# Mutational analysis of a nanobody designed against a barnase inhibitor

The target was the barnase inhibitor from *Bergeyella cardium*.

Target sequence: MNLYIDFVDIGDSEDFYTQLKEKLNLPESFNHSPEALLDYISTEVEHPLHIEFINMSVEQLDTFEDLLTALEDTEEEVEGFSFSYYLEQYED

Starting nanobody, numbered sequentially: QVQLQESGGGLVQAGGSLRLSCAASGSHDSYDLLGWYRQAPGKQREFVAISFRGTPLYAGSVKGRFTISRDNAKNTVYLQMNSLEPEDTAVYYCNVLLKARFYWGQGTQVTVSA

Predicted starting complex, target first:
């Protein structure tokens, strides 16, 4: 499964989890935390799973540093899970 | 872990140029991002120029005046700053992004006098 999270309209972590829950059809009660997401990736979802963040700004790399780090660490720990992130294209 | 050492800051008159250098431990190929941020007095830290997976990106305020480059043999990234303005006065920080984590240098002061 490939999951794409579009960061164009993501202003904070609540916006991120809103998009995530919509795309994964997660219950409204799903906890808005990196820990809950990593636990879901490790135990609840079938693999292979690829999560990809697209259209991130340079500022969002800093804002979401802990989430990004946690997903990179999980990629090393969980076989069949992969994670990639990309910045939005800037014009000259 | 990752060690960064900036150099090349100083005092310069408006219209002048400076070249900042940042020596980084480890291979540049292992970093998703190498670049420069700055923090002026009373402002939040802002990005200036970065190389993200080999693609240079510039803040609008410095585009056309600043150029990022790198020397992989020396594990060094450079910021050439031309046509400096007093508004460029700030502490300039080198940084890298490794496994989605930022590592920062201690900063070098750049002061542009009118």
């Amino acid at each position: 499964m490939n999951l794409y999270i579009d960061f164009v309209d993501i202003g904070d972590s609540e916006d991120f989890y809103t998009q995530l829950k919509e795309k994964l059809n997660l219950p409204e009660s799903f906890n808005h935390s990196p820990e809950a997401l990593l636990d879901y990736i490790s135990t609840e979802v079938e693999h292979p799973l690829h999560i990809e963040f697209i259209n991130m700004s340079v500022e969002q790399l800093d804002t979401f540093e802990d989430l990004l780090t946690a997903l990179e660490d999980t990629e090393e720990e969980v076989e069949g899970f992969s994670f990639s992130y990309y910045l939005e294209q800037y014009e000259d | 872990q990752v060690q960064l050492q900036e150099s090349g800051g100083g005092l310069v008159q408006a219209g002048g140029s400076l070249r900042l250098s940042c020596a980084a431990s480890g291979s540049h190929d292992s970093y998703d991002l190498l670049g420069w941020y700055r923090q002026a007095p009373g402002k939040q830290r802002e990005f200036v120029a970065i190389s993200f997976r080999g693609t240079p990106l510039y803040a609008g305020s410095v585009k056309g005046r600043f150029t990022i480059s790198r020397d992989n043999a020396k594990n060094t990234v450079y910021l050439q700053m031309n046509s400096l303005e007093p508004e460029d006065t700030a502490v300039y920080y080198c940084n890298v992004l490794l496994k989605a984590r930022f590592y920062w240098g201690q900063g070098t002061q750049v002061t542009v006098s009118a």

All structures were predicted, and the binding outcomes were computed from them rather than measured.

## 1. D32M

Predicted affinity for the target after D32M was greatly reduced. In the starting design, which served as the initial reference, D32 in CDR1 formed a hydrogen bond with target Y85. With methionine there, no reliable complex was obtained. The longer, nonpolar side chain may have been a poor substitute for a short carboxylate.

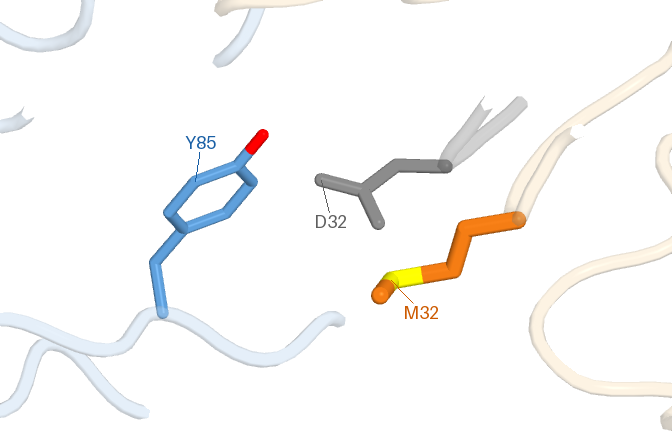
D32M beside target Y85, with the old side chain in gray, the new one in orange and the target residue in blue. Throughout, dashed lines are the polar contacts of just the one model drawn; a bond that most other predictions lack is treated as absent in the text.

## 2. R53V

Once R53V was in the sequence, predicted affinity was much lower. R53 in CDR2 had hydrogen-bonded to the backbone of target Y85, whereas the valine variant could not be placed with confidence. Valine has neither the reach nor the side-chain donors of arginine, which plausibly accounted for the loss.

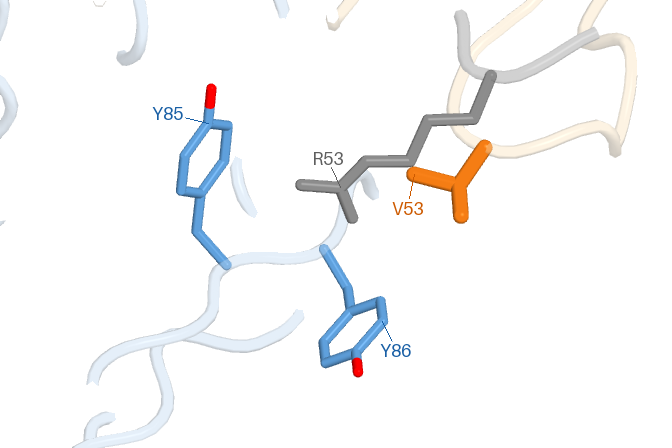
R53V with target Y85 and Y86.

## 3. D32S

As for D32S, the nanobody was predicted to bind worse than the reference. Serine can form hydrogen bonds, but the binding mode became too uncertain to show whether the bond to target Y85 survived. The penalty was smaller than with methionine, suggesting that a small polar residue only partly replaced the charge and shape of aspartate.

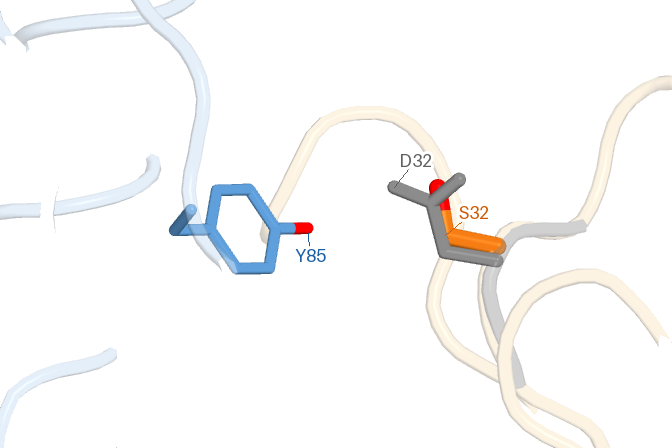
D32S with target Y85.

## 4. F52D

F52D was a large regression from the reference in predicted binding. F52 in CDR2 had rested against target Y85 and L87, and the variant had no dependable placement. Aspartate offers little nonpolar surface and is costly to remove from water, so it was probably ill suited to this hydrophobic patch.

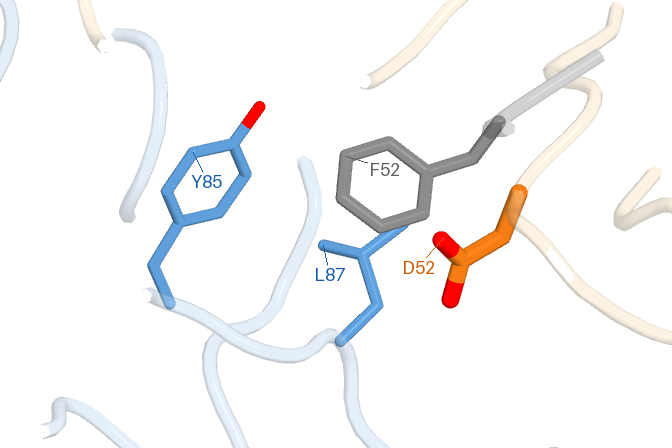
F52D with target Y85 and L87.

## 5. L57I and L97W

L57I and L97W were modelled together and appeared to impair binding. In the reference, L57 in CDR2 contacted target Y90, and L97 in CDR3 contacted target Y85. The double mutant gave no convincing complex. The bulky tryptophan may have crowded the interface, but the effects of the two mutations could not be separated.

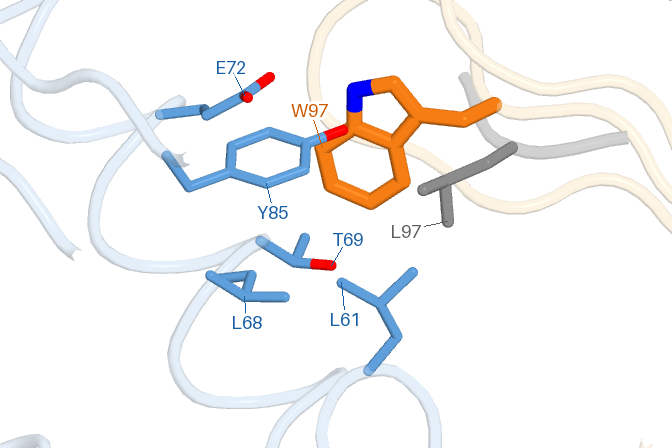
L97W with target L61, L68, T69, E72 and Y85.

## 6. A100R

When the nanobody acquired A100R, the complex was predicted to be much less stable. A100 in CDR3 had fitted against target L68, with a backbone hydrogen bond to target T69. The arginine variant lacked a well-defined binding mode. Although the target is acidic, any benefit of a positive charge was probably outweighed by the difficulty of accommodating so long a side chain.

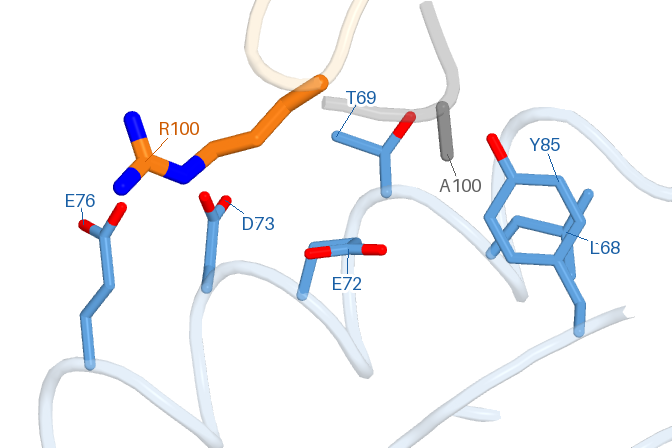
A100R, laid onto the earlier design's pose, with target L68, T69, E72, D73, E76 and Y85.

## 7. H28L

Predicted affinity after H28L was greatly improved, and this variant became the reference. Neither histidine nor leucine at this CDR1 position made a persistent contact with the target, so the contacts did not explain the gain. An indirect effect on loop conformation was one possibility.

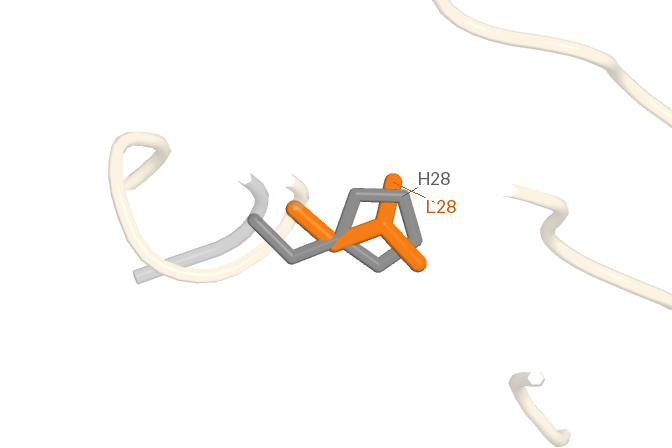
H28L, with no target residue close enough to be drawn.

## 8. F52P and R101T

Once F52P and R101T were introduced, computed affinity was much lower than that of the H28L reference. In that reference, F52 lay against target Y85 and L87, while R101 in CDR3 formed salt bridges with target E65 and D66. The variant could not be reliably positioned. Loss of the aromatic ring, the backbone constraint of proline and removal of the positive charge could each have contributed.

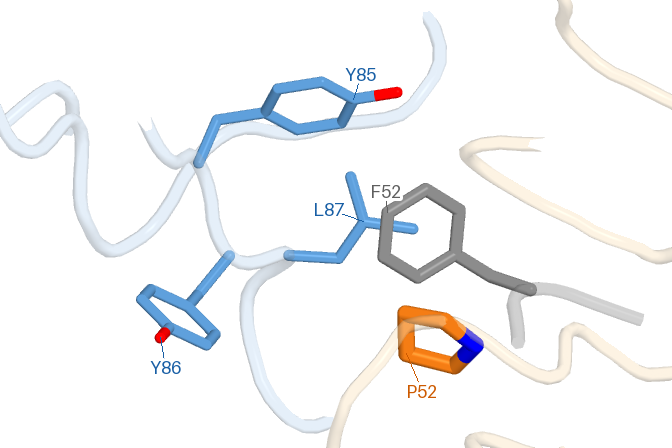
F52P with target Y85, Y86 and L87.

## 9. L97M

With L97M, the nanobody was predicted to bind better, and the mutation was carried forward alongside H28L. Methionine preserved the contact that leucine had made with target Y85. Elsewhere, nanobody F52 gained a contact with target L61, and nanobody D32 lost its hydrogen bond to target Y85.

The flexible, unbranched methionine may have let the neighbouring hydrophobic surfaces settle together more closely. The result also suggested that the D32 hydrogen bond was dispensable in this background, so its loss may not have fully explained the penalties of D32M and D32S.

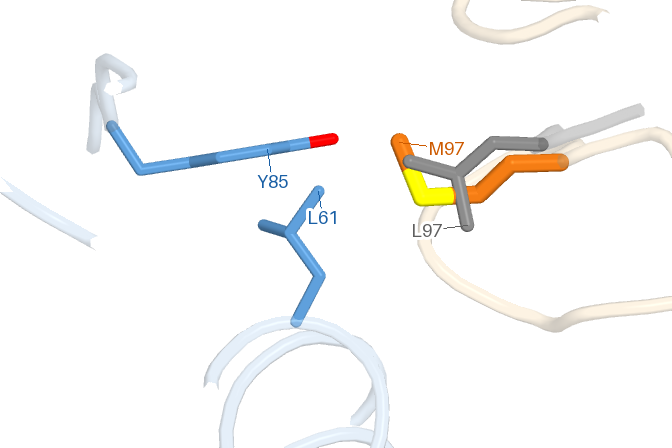
L97M with target L61 and Y85.

## 10. R101S

R101S marked a step back from the new reference in predicted binding. R101 had formed salt bridges with target E65 and D66, lain against E65 and T69, and hydrogen-bonded to T69. Serine kept only a hydrogen bond to T69. A new bond from nanobody K63 to the backbone of target E91 evidently did not compensate. This acidic helical surface appeared to favor the length and positive charge of arginine.

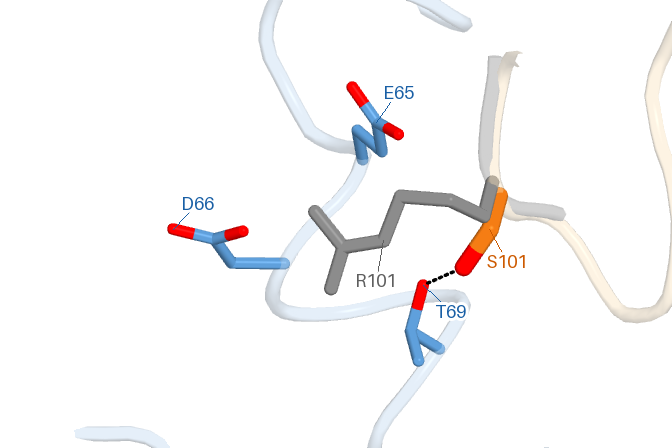
R101S with target E65, D66 and T69.

## 11. M97T and A100Y

The modelled combination of M97T and A100Y appeared to impair binding severely. M97 had contacted target Y85, and A100 had sat against target L68 and T69. No trustworthy arrangement emerged for the double mutant. Threonine is shorter and more polar than methionine, and tyrosine is far larger than alanine, so lost packing, crowding or both could have been responsible.

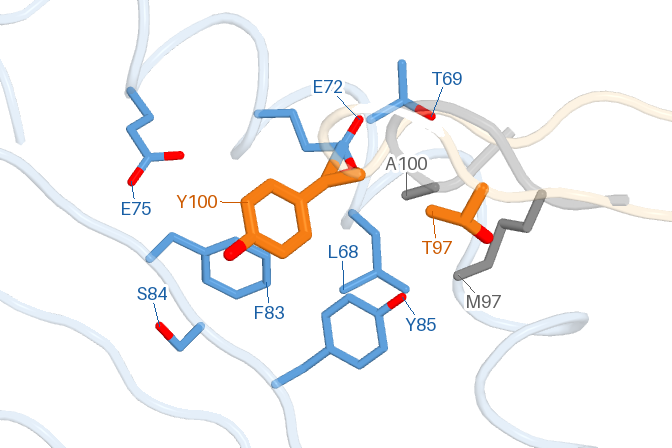
M97T and A100Y with target residues including L68, T69, E72, F83 and Y85.

## 12. P56I and L57I

When the nanobody acquired P56I and L57I, the complex was predicted to be more stable, and both joined H28L and L97M in the reference. Position 56 in CDR2 made no lasting target contact before or after. I57 retained the contact of leucine with target Y90 and added one with target V58, while framework residue F47 gained a contact with target E59.

The different branching of isoleucine may have suited this nonpolar surface, and removing proline may have let the loop adjust. Neither mutation was tested alone, so the gain could be assigned only to the pair.

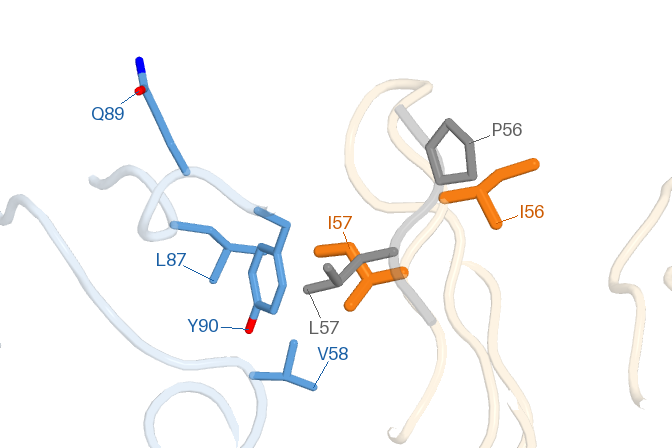
P56I and L57I with target V58, L87, Q89 and Y90.

## 13. L33F

Predicted affinity after L33F was reduced. L33 in CDR1 had only grazed target L61, whereas phenylalanine pressed against both target V58 and L61. These added contacts did not explain the decline. The larger ring may have interfered with other nanobody side chains already occupying that patch.

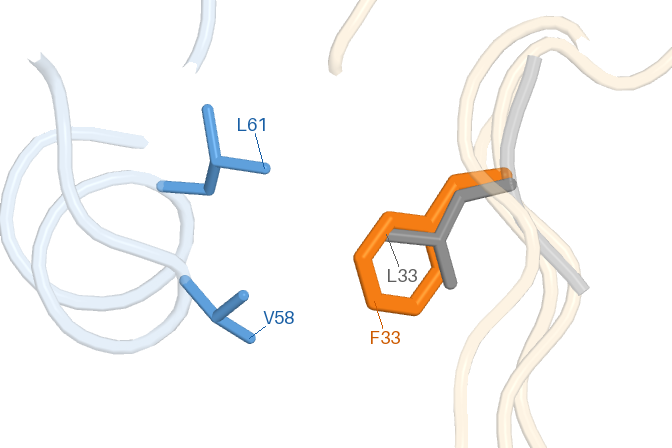
L33F with target V58 and L61.

## 14. A100Y

Once A100Y alone was added to the reference, expected affinity was much lower. Alanine had nestled against target L68 and T69, but the tyrosine variant had no clear binding mode. A100Y was thus sufficient for a large loss, although the effect of M97T in trial 11 remained unknown. Together with A100R, the result pointed to limited room at position 100.

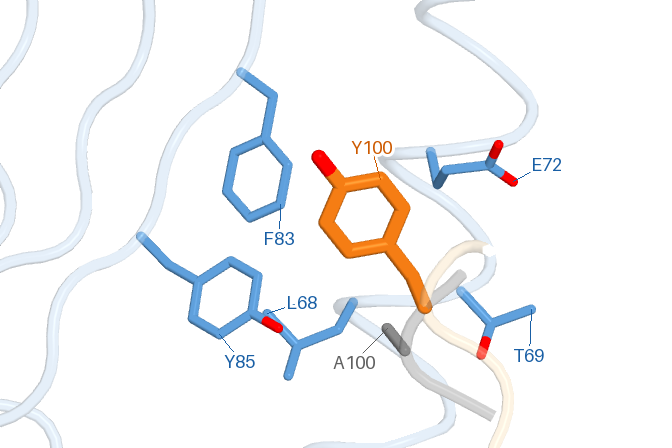
A100Y with target L68, T69, E72, F83 and Y85.

## 15. F52H

As for F52H, the nanobody ended up binding far worse in the prediction. F52 had spanned target L61, Y85 and L87, and the placement of the histidine variant was uncertain. Histidine is aromatic but smaller and more polar, suggesting that a ring alone was not enough for this patch.

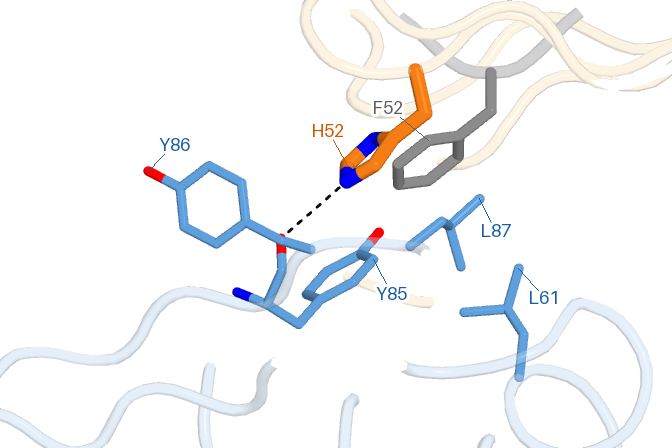
F52H with target L61, Y85, Y86 and L87.

## 16. F52V

F52V represented a large regression in computed binding. The packing of F52 against target L61, Y85 and L87 gave way to a poorly defined complex. Valine is hydrophobic but was probably too short to bridge these residues. Taken with the other substitutions at position 52, this implied a need for both the size and the nonpolar character of phenylalanine.

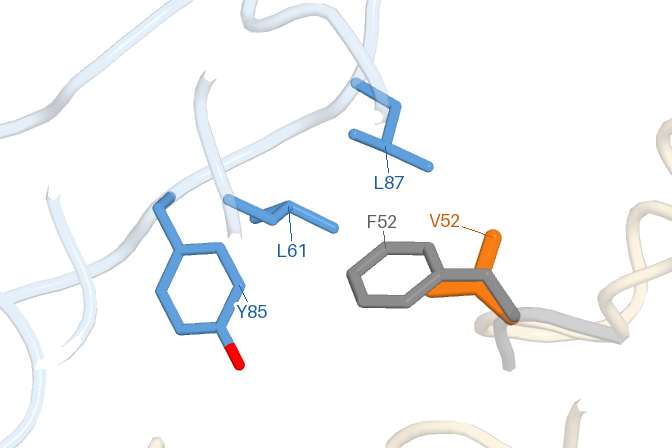
F52V with target L61, Y85 and L87.

## 17. A100G

With A100G in the nanobody, the complex was predicted to be less stable. Glycine made a backbone hydrogen bond to target T69 but lost the packing of alanine against target L68 and T69. Nanobody D32 also came close to target E72, bringing like charges together. The alanine methyl group seemed to fill a small space, and removing it cost less than replacing it with a bulky group.

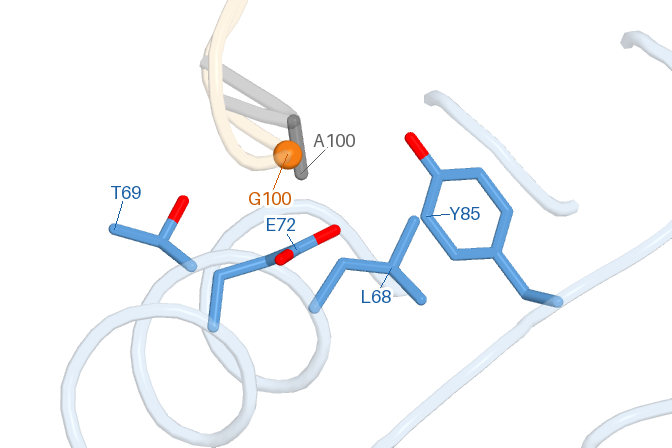
A100G with target L68, T69, E72 and Y85.

## Final design and target preferences

The best design, from trial 12, carried H28L, P56I, L57I and L97M. It was predicted to bind far better than the starting nanobody, and its interface was modelled with confidence.

Final sequence: QVQLQESGGGLVQAGGSLRLSCAASGSLDSYDLLGWYRQAPGKQREFVAISFRGTIIYAGSVKGRFTISRDNAKNTVYLQMNSLEPEDTAVYYCNVMLKARFYWGQGTQVTVSA

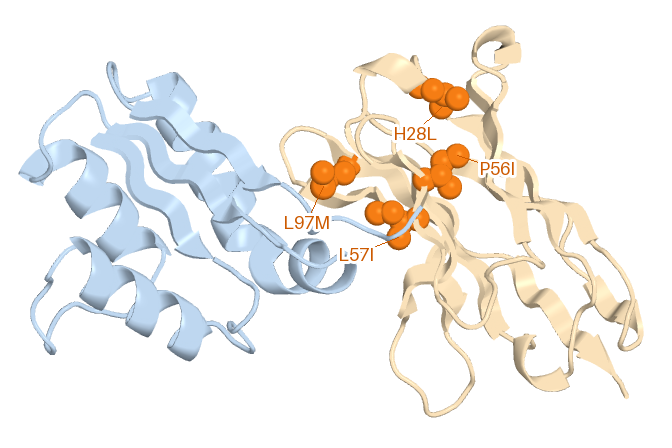
The whole final complex, with the target in pale blue, the nanobody in pale orange and side chains that differ from the start as orange spheres.

The predictions favored a closely fitted nonpolar surface against target V58, L61, Y85, L87 and Y90. On the nanobody, this meant phenylalanine at 52, flexible methionine at 97 and the isoleucine pair at 56 and 57, of which only I57 made steady contact. Alanine suited position 100, against target L68 and T69. Nanobody F47, I50 and F102 supplied further packing but were not varied. Leucine at 28 was strongly favored for reasons the contacts did not reveal.

Positive side chains on the nanobody complemented the target's acidic helices. R101, which outperformed serine, paired with target E65, while the unvaried R45 and K99 paired with target D62 and E76, respectively. The predictions also favored keeping nanobody R53, which bonded to the backbone of target Y85, and aspartate at 32, although that position was tested only in the starting design. They disfavored smaller or more polar residues at 52, bulky residues or glycine at 100, phenylalanine at 33, and short, neutral replacements for the arginines at 53 and 101.